Mutating a minibinder against an HI0074 family protein

The target was a nucleotidyltransferase substrate binding protein of the HI0074 family, from unclassified Candidatus Dependentiae, or possibly one domain of it.

Target sequence: MERLNQKLASAQKALMRFEEALVKMEAQGEISDYELIRDSVIQRFEFTYEMTWRLLRLFLEKVKLVSLDQLTSPRQIFRVAAQVNILSSADLKIVSDIIEDRNKTTHTYDEEVAEEIAHKLRLYADFMKSIIEQTFLSYYYILRYDSVCAKSAHPEYFFEEKMYRGRIAVNNFW

Starting binder sequence: MSFEEFREKLKNLNDDKKKALESIIESGLKFLIAKYGDDDDDDDDDDDDDEEEVDKFIDKFFDALMKLIS

Predicted complex (target, then binder):
Amino acid sequence: MERLNQKLASAQKALMRFEEALVKMEAQGEISDYELIRDSVIQRFEFTYEMTWRLLRLFLEKVKLVSLDQLTSPRQIFRVAAQVNILSSADLKIVSDIIEDRNKTTHTYDEEVAEEIAHKLRLYADFMKSIIEQTFLSYYYILRYDSVCAKSAHPEYFFEEKMYRGRIAVNNFW
Amino acid sequence: MSFEEFREKLKNLNDDKKKALESIIESGLKFLIAKYGDDDDDDDDDDDDDEEEVDKFIDKFFDALMKLIS
Repeated sequence: MERLNQKLASAQKALMRFEEALVKMEAQGEISDYELIRDSVIQRFEFTYEMTWRLLRLFLEKVKLVSLDQLTSPRQIFRVAAQVNILSSADLKIVSDIIEDRNKTTHTYDEEVAEEIAHKLRLYADFMKSIIEQTFLSYYYILRYDSVCAKSAHPEYFFEEKMYRGRIAVNNFW
Repeated sequence: MSFEEFREKLKNLNDDKKKALESIIESGLKFLIAKYGDDDDDDDDDDDDDEEEVDKFIDKFFDALMKLIS
């Protein structure tokens, strides 16, 4: 029983730790600890990526009422997220690059692979930050101004959100 | 107003207001981290105190956003 607020908080916390490590890496240029810091930043990228698409999956399923059949891979999740304007269609190229580099992180024992990924991490962090923020805005806007639409489509999910907010008027029978 | 209209107004803000928008969003996400940032089990289910605090925050959050796009 995970709530969207918990996923938003977890994704944002992961992003903040990723960005914190990025700042250290970007400041460290030619110091002897650079490779250790870089490998730590890559690990935080992996975790932030996992939190980001899991947040999107939950939002799409529970708020946008997308069937789980359409949400079976990170690529499909991001594609559907573009359809609901969490990210732009132009951003789908970045999605392909992120997915490819996430898969390559199992090979970062290779210094050339690790360094190639590291050069793109600021772009990836900025992209995931946008996704988390747009998901946050969309979710809270719907909760405040558009809860009727969610109620009519999936009463069981709407009931769970009613419990979360604690003030939804219960003037409908079903 | 629809969410699409709302998003379009946010997109068209000038640079000073876009900076303010980012600050408002960042504050909102920090609030969520403070309330839900531990990755605990269902024992962190929302109780009445948490829901009231979240509701007050949502009102303040959207008051700031609506002022920004007005």

All structures and changes in binding described here were predicted, not measured.

1. The first candidate changed the binder's aspartate 44 to leucine and phenylalanine 62 to leucine, and predicted affinity stayed about level. On helix 3, Phe62 had rested against the target's Tyr140, Tyr141, Arg144 and Tyr145. Leucine kept all but Tyr145, suggesting that a smaller hydrophobic side chain could serve there. Leu44, in a loop, only grazed the target's Met1. The starting design remained the running best.

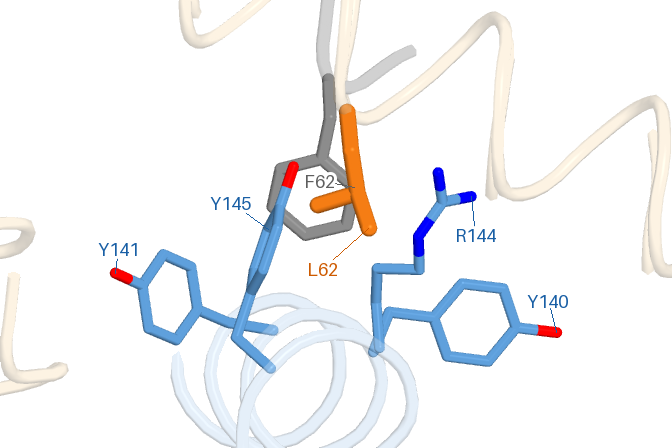
Phenylalanine 62 to leucine beside target Tyr140, Tyr141, Arg144 and Tyr145, with the old side chain gray, the new one orange and target residues blue. Only one of the repeated predictions is pictured each time, with dashes for its possible hydrogen bonds; the discussion ignores those that don't recur across predictions.

2. Mutating phenylalanine 6 to valine and glutamate 22 to isoleucine gave a far poorer predicted binder, which could not be placed reliably. Phe6, on helix 1, had leaned against the target's Tyr141, while Glu22, on helix 2, had no consistent partner. Valine may have been too short to replace the ring, but the mutations were not tested separately.

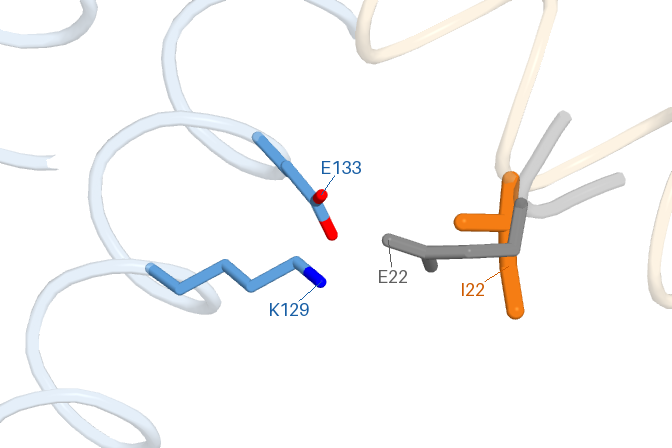
Glutamate 22 to isoleucine, overlaid on the earlier pose, near target Lys129 and Glu133.

3. With aspartate 45 to threonine and phenylalanine 61 to lysine, the modelled interaction was about as strong as before. Loop position 45 made no lasting contact either way. Lys61, on helix 3, gave up the ring's contacts with the target's Phe136 and Leu137. However, the binder shifted, bringing its Ile58 against Phe136 and its Asp63 into a salt bridge with the target's Arg144, which perhaps compensated. Neither mutation was kept.

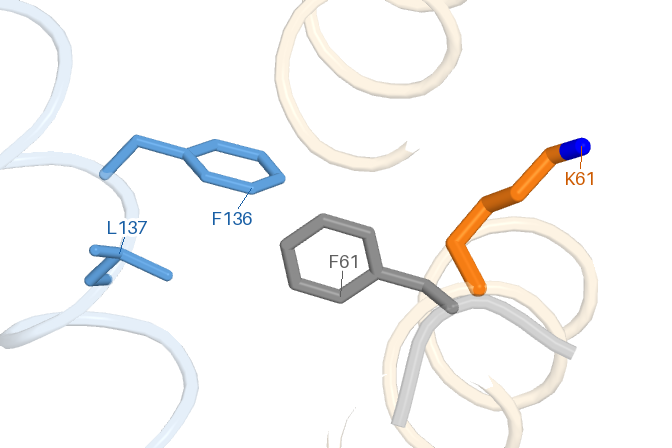
Phenylalanine 61 to lysine beside target Phe136 and Leu137.

4. Phenylalanine 57 to leucine, aspartate 59 to glutamine and phenylalanine 62 to tyrosine were together strongly disfavored by the calculation. No dependable complex emerged. On helix 3, Phe57 had touched the target's Phe136 and Tyr140, Asp59 had paired with its Arg144, and Phe62 had sat among its tyrosines. Losing a ring and a charge while adding a hydroxyl may have disturbed too much of one surface.

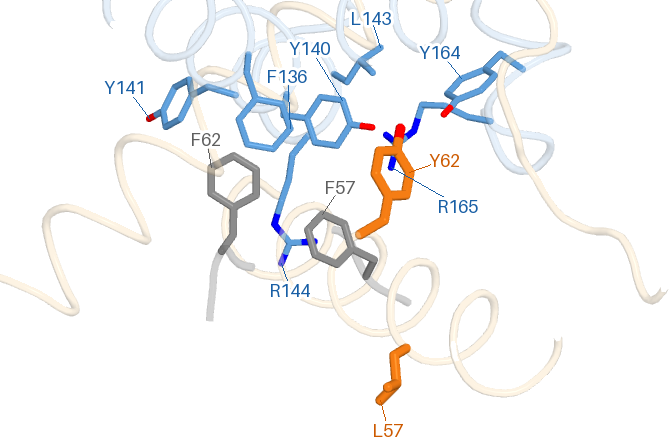
Phenylalanine 62 to tyrosine and phenylalanine 57 to leucine, overlaid on the earlier pose, with target Phe136, Tyr140, Tyr141 and Arg144.

5. Predicted affinity decreased sharply with leucine 10 to phenylalanine, leucine 32 to lysine and aspartate 45 to glutamate. The binder's position became uncertain. Leu10, on helix 1, had only skimmed the target's Leu137, and Asp45 had been free, but Leu32, on helix 2, had nestled against the target's Asn5, Leu8 and Phe136. A charge in that largely nonpolar spot was a plausible culprit, though the bulkier Phe10 could also have contributed.

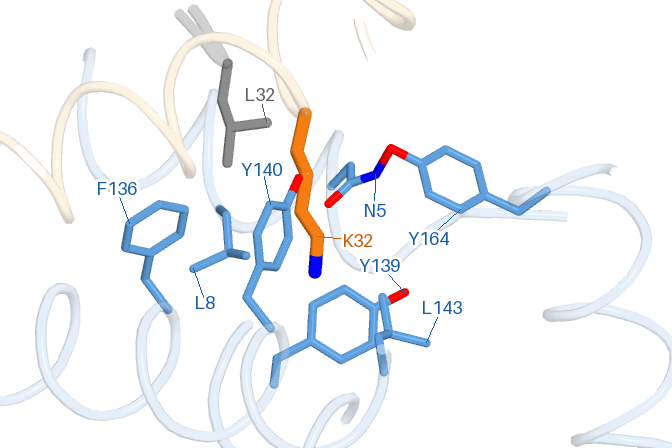
Leucine 32 to lysine, overlaid on the earlier pose, near target Asn5, Leu8 and Phe136.

6. Glutamate 51 to lysine, on its own, produced a better predicted binder and became the running best. Neither side chain at this helix 3 position held a contact with the target, so the contacts did not explain the gain. The mutation did reduce the negative charge of a very acidic stretch of the binder.

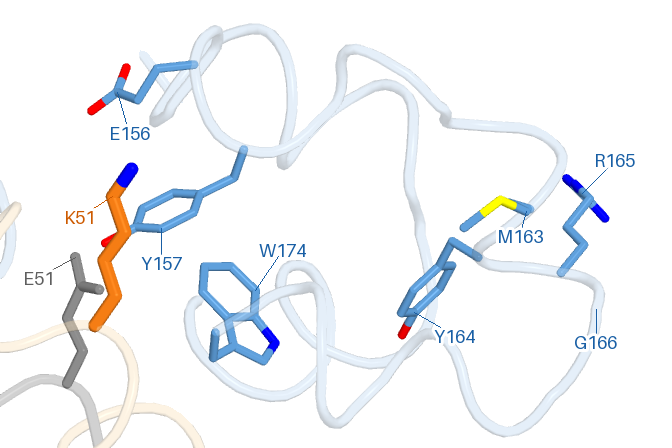
Glutamate 51 to lysine, with target residues including Glu156, Tyr164 and Arg165.

7. A candidate carrying phenylalanine 3 to histidine, arginine 7 to alanine and isoleucine 25 to arginine was expected to be a much weaker binder than the new running best. Its placement was unreliable. On helix 1, Phe3 had covered the target's Leu137, Ser138 and Tyr141, and Arg7 had hydrogen-bonded to the backbone of its Asn85. Ile25, on helix 2, had met the target's Glu133, Phe136 and Leu137. Making hydrophobic positions polar and removing the hydrogen bond could each have been costly.

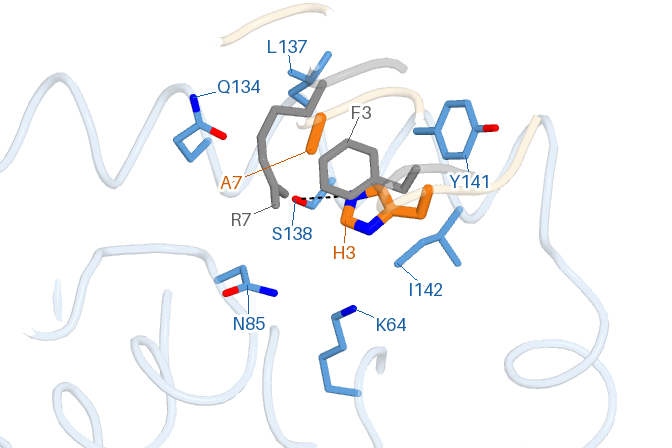
Phenylalanine 3 to histidine and arginine 7 to alanine, near target Asn85, Leu137, Ser138 and Tyr141.

8. After leucine 29 to histidine, aspartate 48 to tyrosine and isoleucine 58 to glutamine, the modelled interaction became far weaker. No trustworthy binding arrangement was found. Leu29, on helix 2, had fitted against the target's Gln12, Ile132 and Phe136, and Ile58, on helix 3, against its Tyr140 and Arg144. Asp48 had no regular partner. Polar groups at 29 and 58 probably shed their water without adequate hydrogen bonds in return.

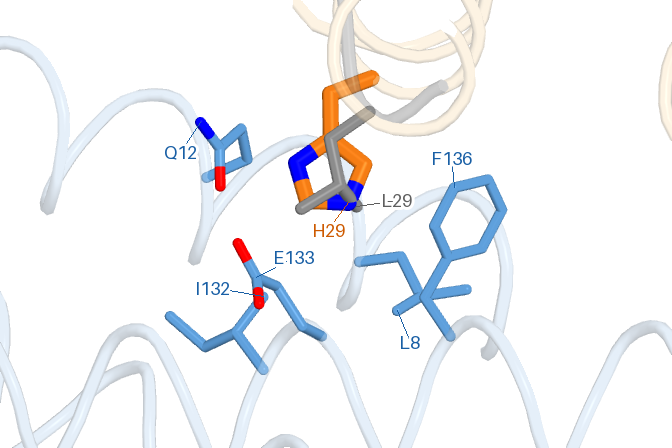
Leucine 29 to histidine among target Leu8, Gln12, Ile132, Glu133 and Phe136.

9. The calculation heavily disfavored arginine 7 to leucine, isoleucine 25 to tryptophan and phenylalanine 57 to valine. It could not settle how this candidate bound. Leucine could not reproduce Arg7's hydrogen bond to the target's Asn85. Tryptophan may have crowded the target's Glu133, Phe136 and Leu137, while valine may have left a gap beside its Phe136 and Tyr140. Hydrophobicity alone was apparently not enough.

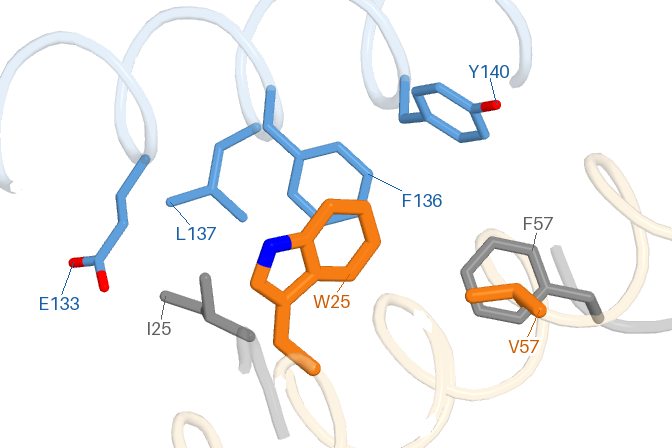
Isoleucine 25 to tryptophan and phenylalanine 57 to valine, overlaid on the earlier pose, with target Glu133, Phe136, Leu137 and Tyr140.

10. Leucine 21 to tyrosine, paired with aspartate 59 to glutamate, increased predicted affinity, and both were carried forward. On helix 2, where Leu21 had made no stable contact, the longer tyrosine brushed the target's Gln134 and Leu137. Glu59 traded the salt bridge to the target's Arg144 for a glancing contact. As the binder shifted, its Leu32 reached the target's Ala9, while its Ile25 and Leu29 lost the target's Phe136 and Ile132, respectively. This mixed exchange did not clearly account for the improvement.

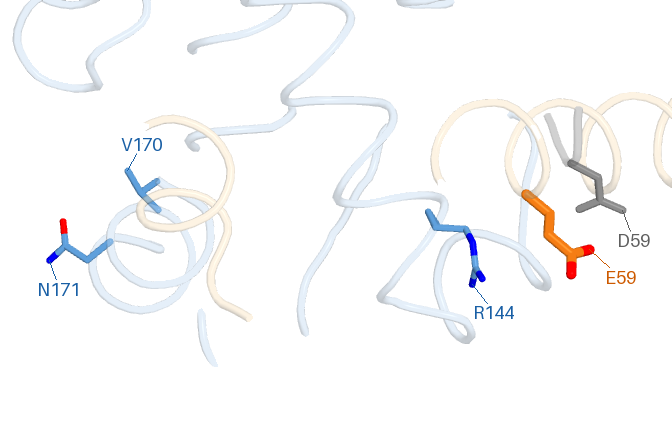
Aspartate 59 to glutamate near target Arg144, Val170 and Asn171.

11. Changing leucine 29 to methionine and glutamate 59 to asparagine left predicted affinity essentially unchanged. The flexible methionine kept the target's Gln12 and Phe136 and added Ile132 and Glu133, while Asn59 hydrogen-bonded to the target's Arg144. Elsewhere, the binder's Leu32 swapped the target's Tyr140 for Asn5, and its Ile33 lost the target's Ala9. The new contacts brought no net benefit, and the running best stood.

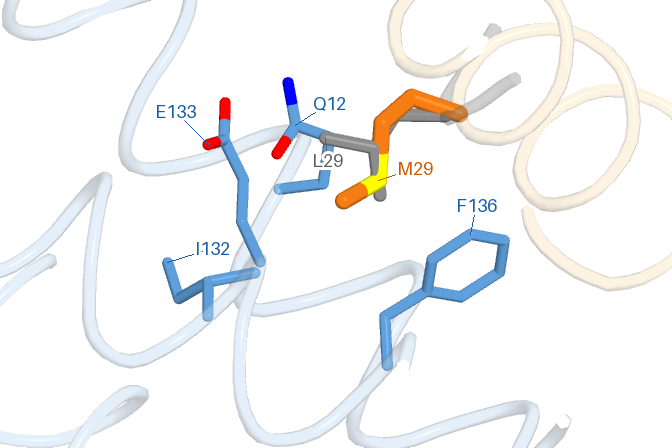
Leucine 29 to methionine beside target Gln12, Ile132, Glu133 and Phe136.

12. Reverting lysine 51 to glutamate was neither favored nor disfavored by the calculation, so lysine stayed. Again, neither residue engaged the target. The earlier gain from lysine may therefore have depended on the surrounding design, or reflected variation between predictions.

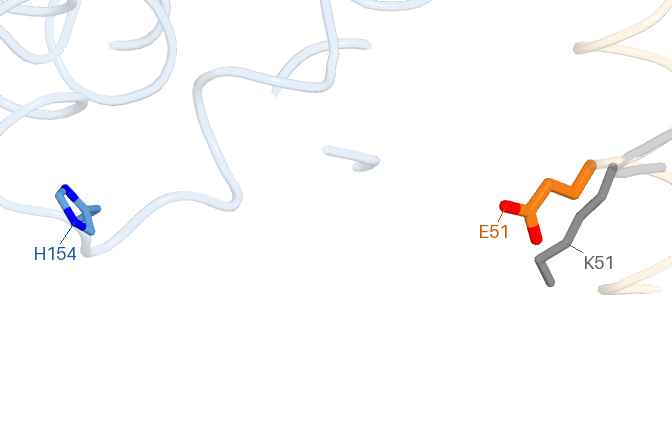
Lysine 51 to glutamate, shown with target His154.

13. Methionine 66 to glutamate gave a comparable predicted binder and was not retained. Met66, on helix 3, had lain against the target's Tyr145, and glutamate preserved that contact while adding a hydrogen bond. Tyrosine offers both a ring and a hydroxyl, which may explain why either side chain was acceptable.

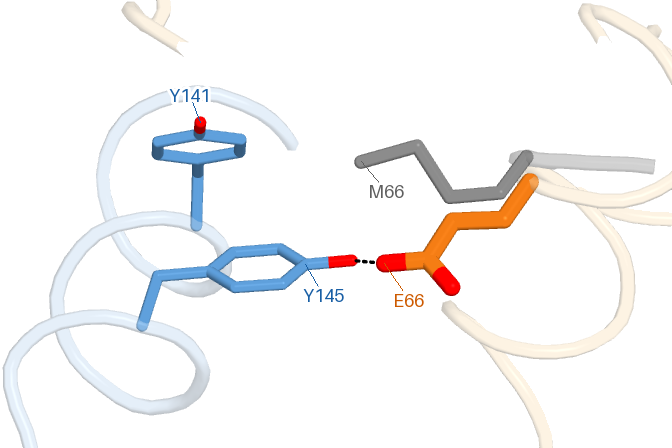
Methionine 66 to glutamate beside target Tyr141 and Tyr145.

14. The modelled interaction got weaker when tyrosine 36 to glutamate and glycine 37 to proline accompanied methionine 66 to glutamate. At the end of helix 2, Glu36 touched the target's Gln6 and Ala9 as well as Tyr36's partner, Asn5. Proline, which has no amide hydrogen and constrains the loop, lost Gly37's backbone hydrogen bond to the target's Lys13. Glu66 still bonded to the target's Tyr145 and had been neutral alone, so suspicion fell on positions 36 and 37.

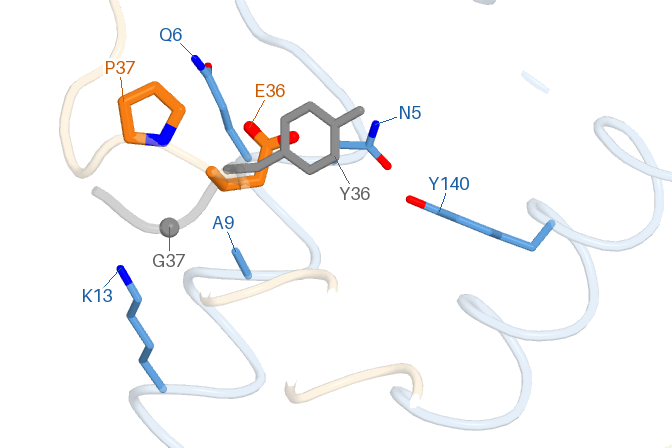
Tyrosine 36 to glutamate and glycine 37 to proline, near target Asn5, Gln6, Ala9 and Lys13.

15. Isoleucine 25 to valine, leucine 29 to methionine and aspartate 44 to glutamate yielded a candidate expected to be a stronger binder, and it became the running best. Val25 retained the target's Glu133, Met29 again extended to its Ile132 and Glu133, and Glu44 stayed clear. The binder's Ile33 exchanged the target's Ala9 for Met16, while its Leu32 lost the target's Phe136 and Tyr140. The smaller valine perhaps made room for methionine a helical turn away, but no mutation could be credited individually.

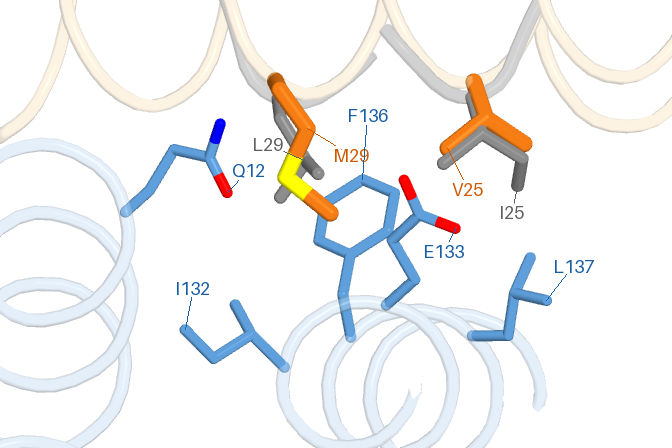
Leucine 29 to methionine and isoleucine 25 to valine, with target Gln12, Ile132, Glu133, Phe136 and Leu137.

16. Combining isoleucine 33 to valine, aspartate 47 to isoleucine and aspartate 55 to methionine decreased predicted affinity. On helix 2, Ile33 had spanned the target's Gln12, Lys13 and Met16, whereas the shorter valine reached only Gln12. Ile47, in the loop, newly met the target's Glu2, and Met55, on helix 3, grazed its Leu143. These additions may not have offset the lost packing, and the mutations were dropped.

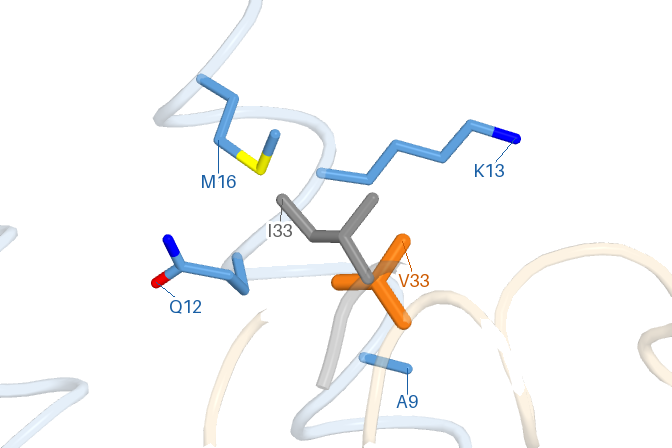
Isoleucine 33 to valine beside target Ala9, Gln12, Lys13 and Met16.

The best design overall was candidate 15, a far better predicted binder than the start, with a confidently modelled interface. It had acquired Tyr21, Val25, Met29, Glu44, Lys51 and Glu59.

Final binder sequence: MSFEEFREKLKNLNDDKKKAYESIVESGMKFLIAKYGDDDDDDEDDDDDDKEEVDKFIEKFFDALMKLIS

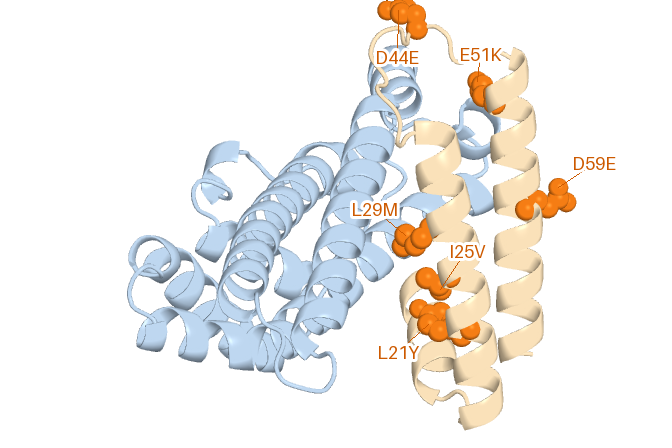
The final complex, with the target pale blue, the binder pale orange and side chains that differ from the start as orange spheres.

For this target, the predictions favored hydrophobic side chains of fitting size on all three binder helices. Phe3, Phe6, Tyr21, Ile58, Phe61 and Phe62 covered the target's surface from Phe136 to Tyr145. Aliphatic residues at 25, 29, 32 and 33 lined its Leu8, Ala9, Gln12, Met16, Ile132 and Glu133. Hydrogen bonds ran from the binder's Glu4 and Arg7 to the target's Asn85, and from the Gly37 backbone to its Lys13.

The calculation tolerated lysine at 61, leucine at 62 and glutamate at 66, and did not require a salt bridge at 59. It disfavored candidates with polar or charged residues at 3, 25, 29, 32 or 58, smaller ones at 6, 33 or 57, tryptophan at 25, proline at 37, or no arginine at 7. Those mutations all came in combinations, so each was a reason for caution rather than an isolated cause.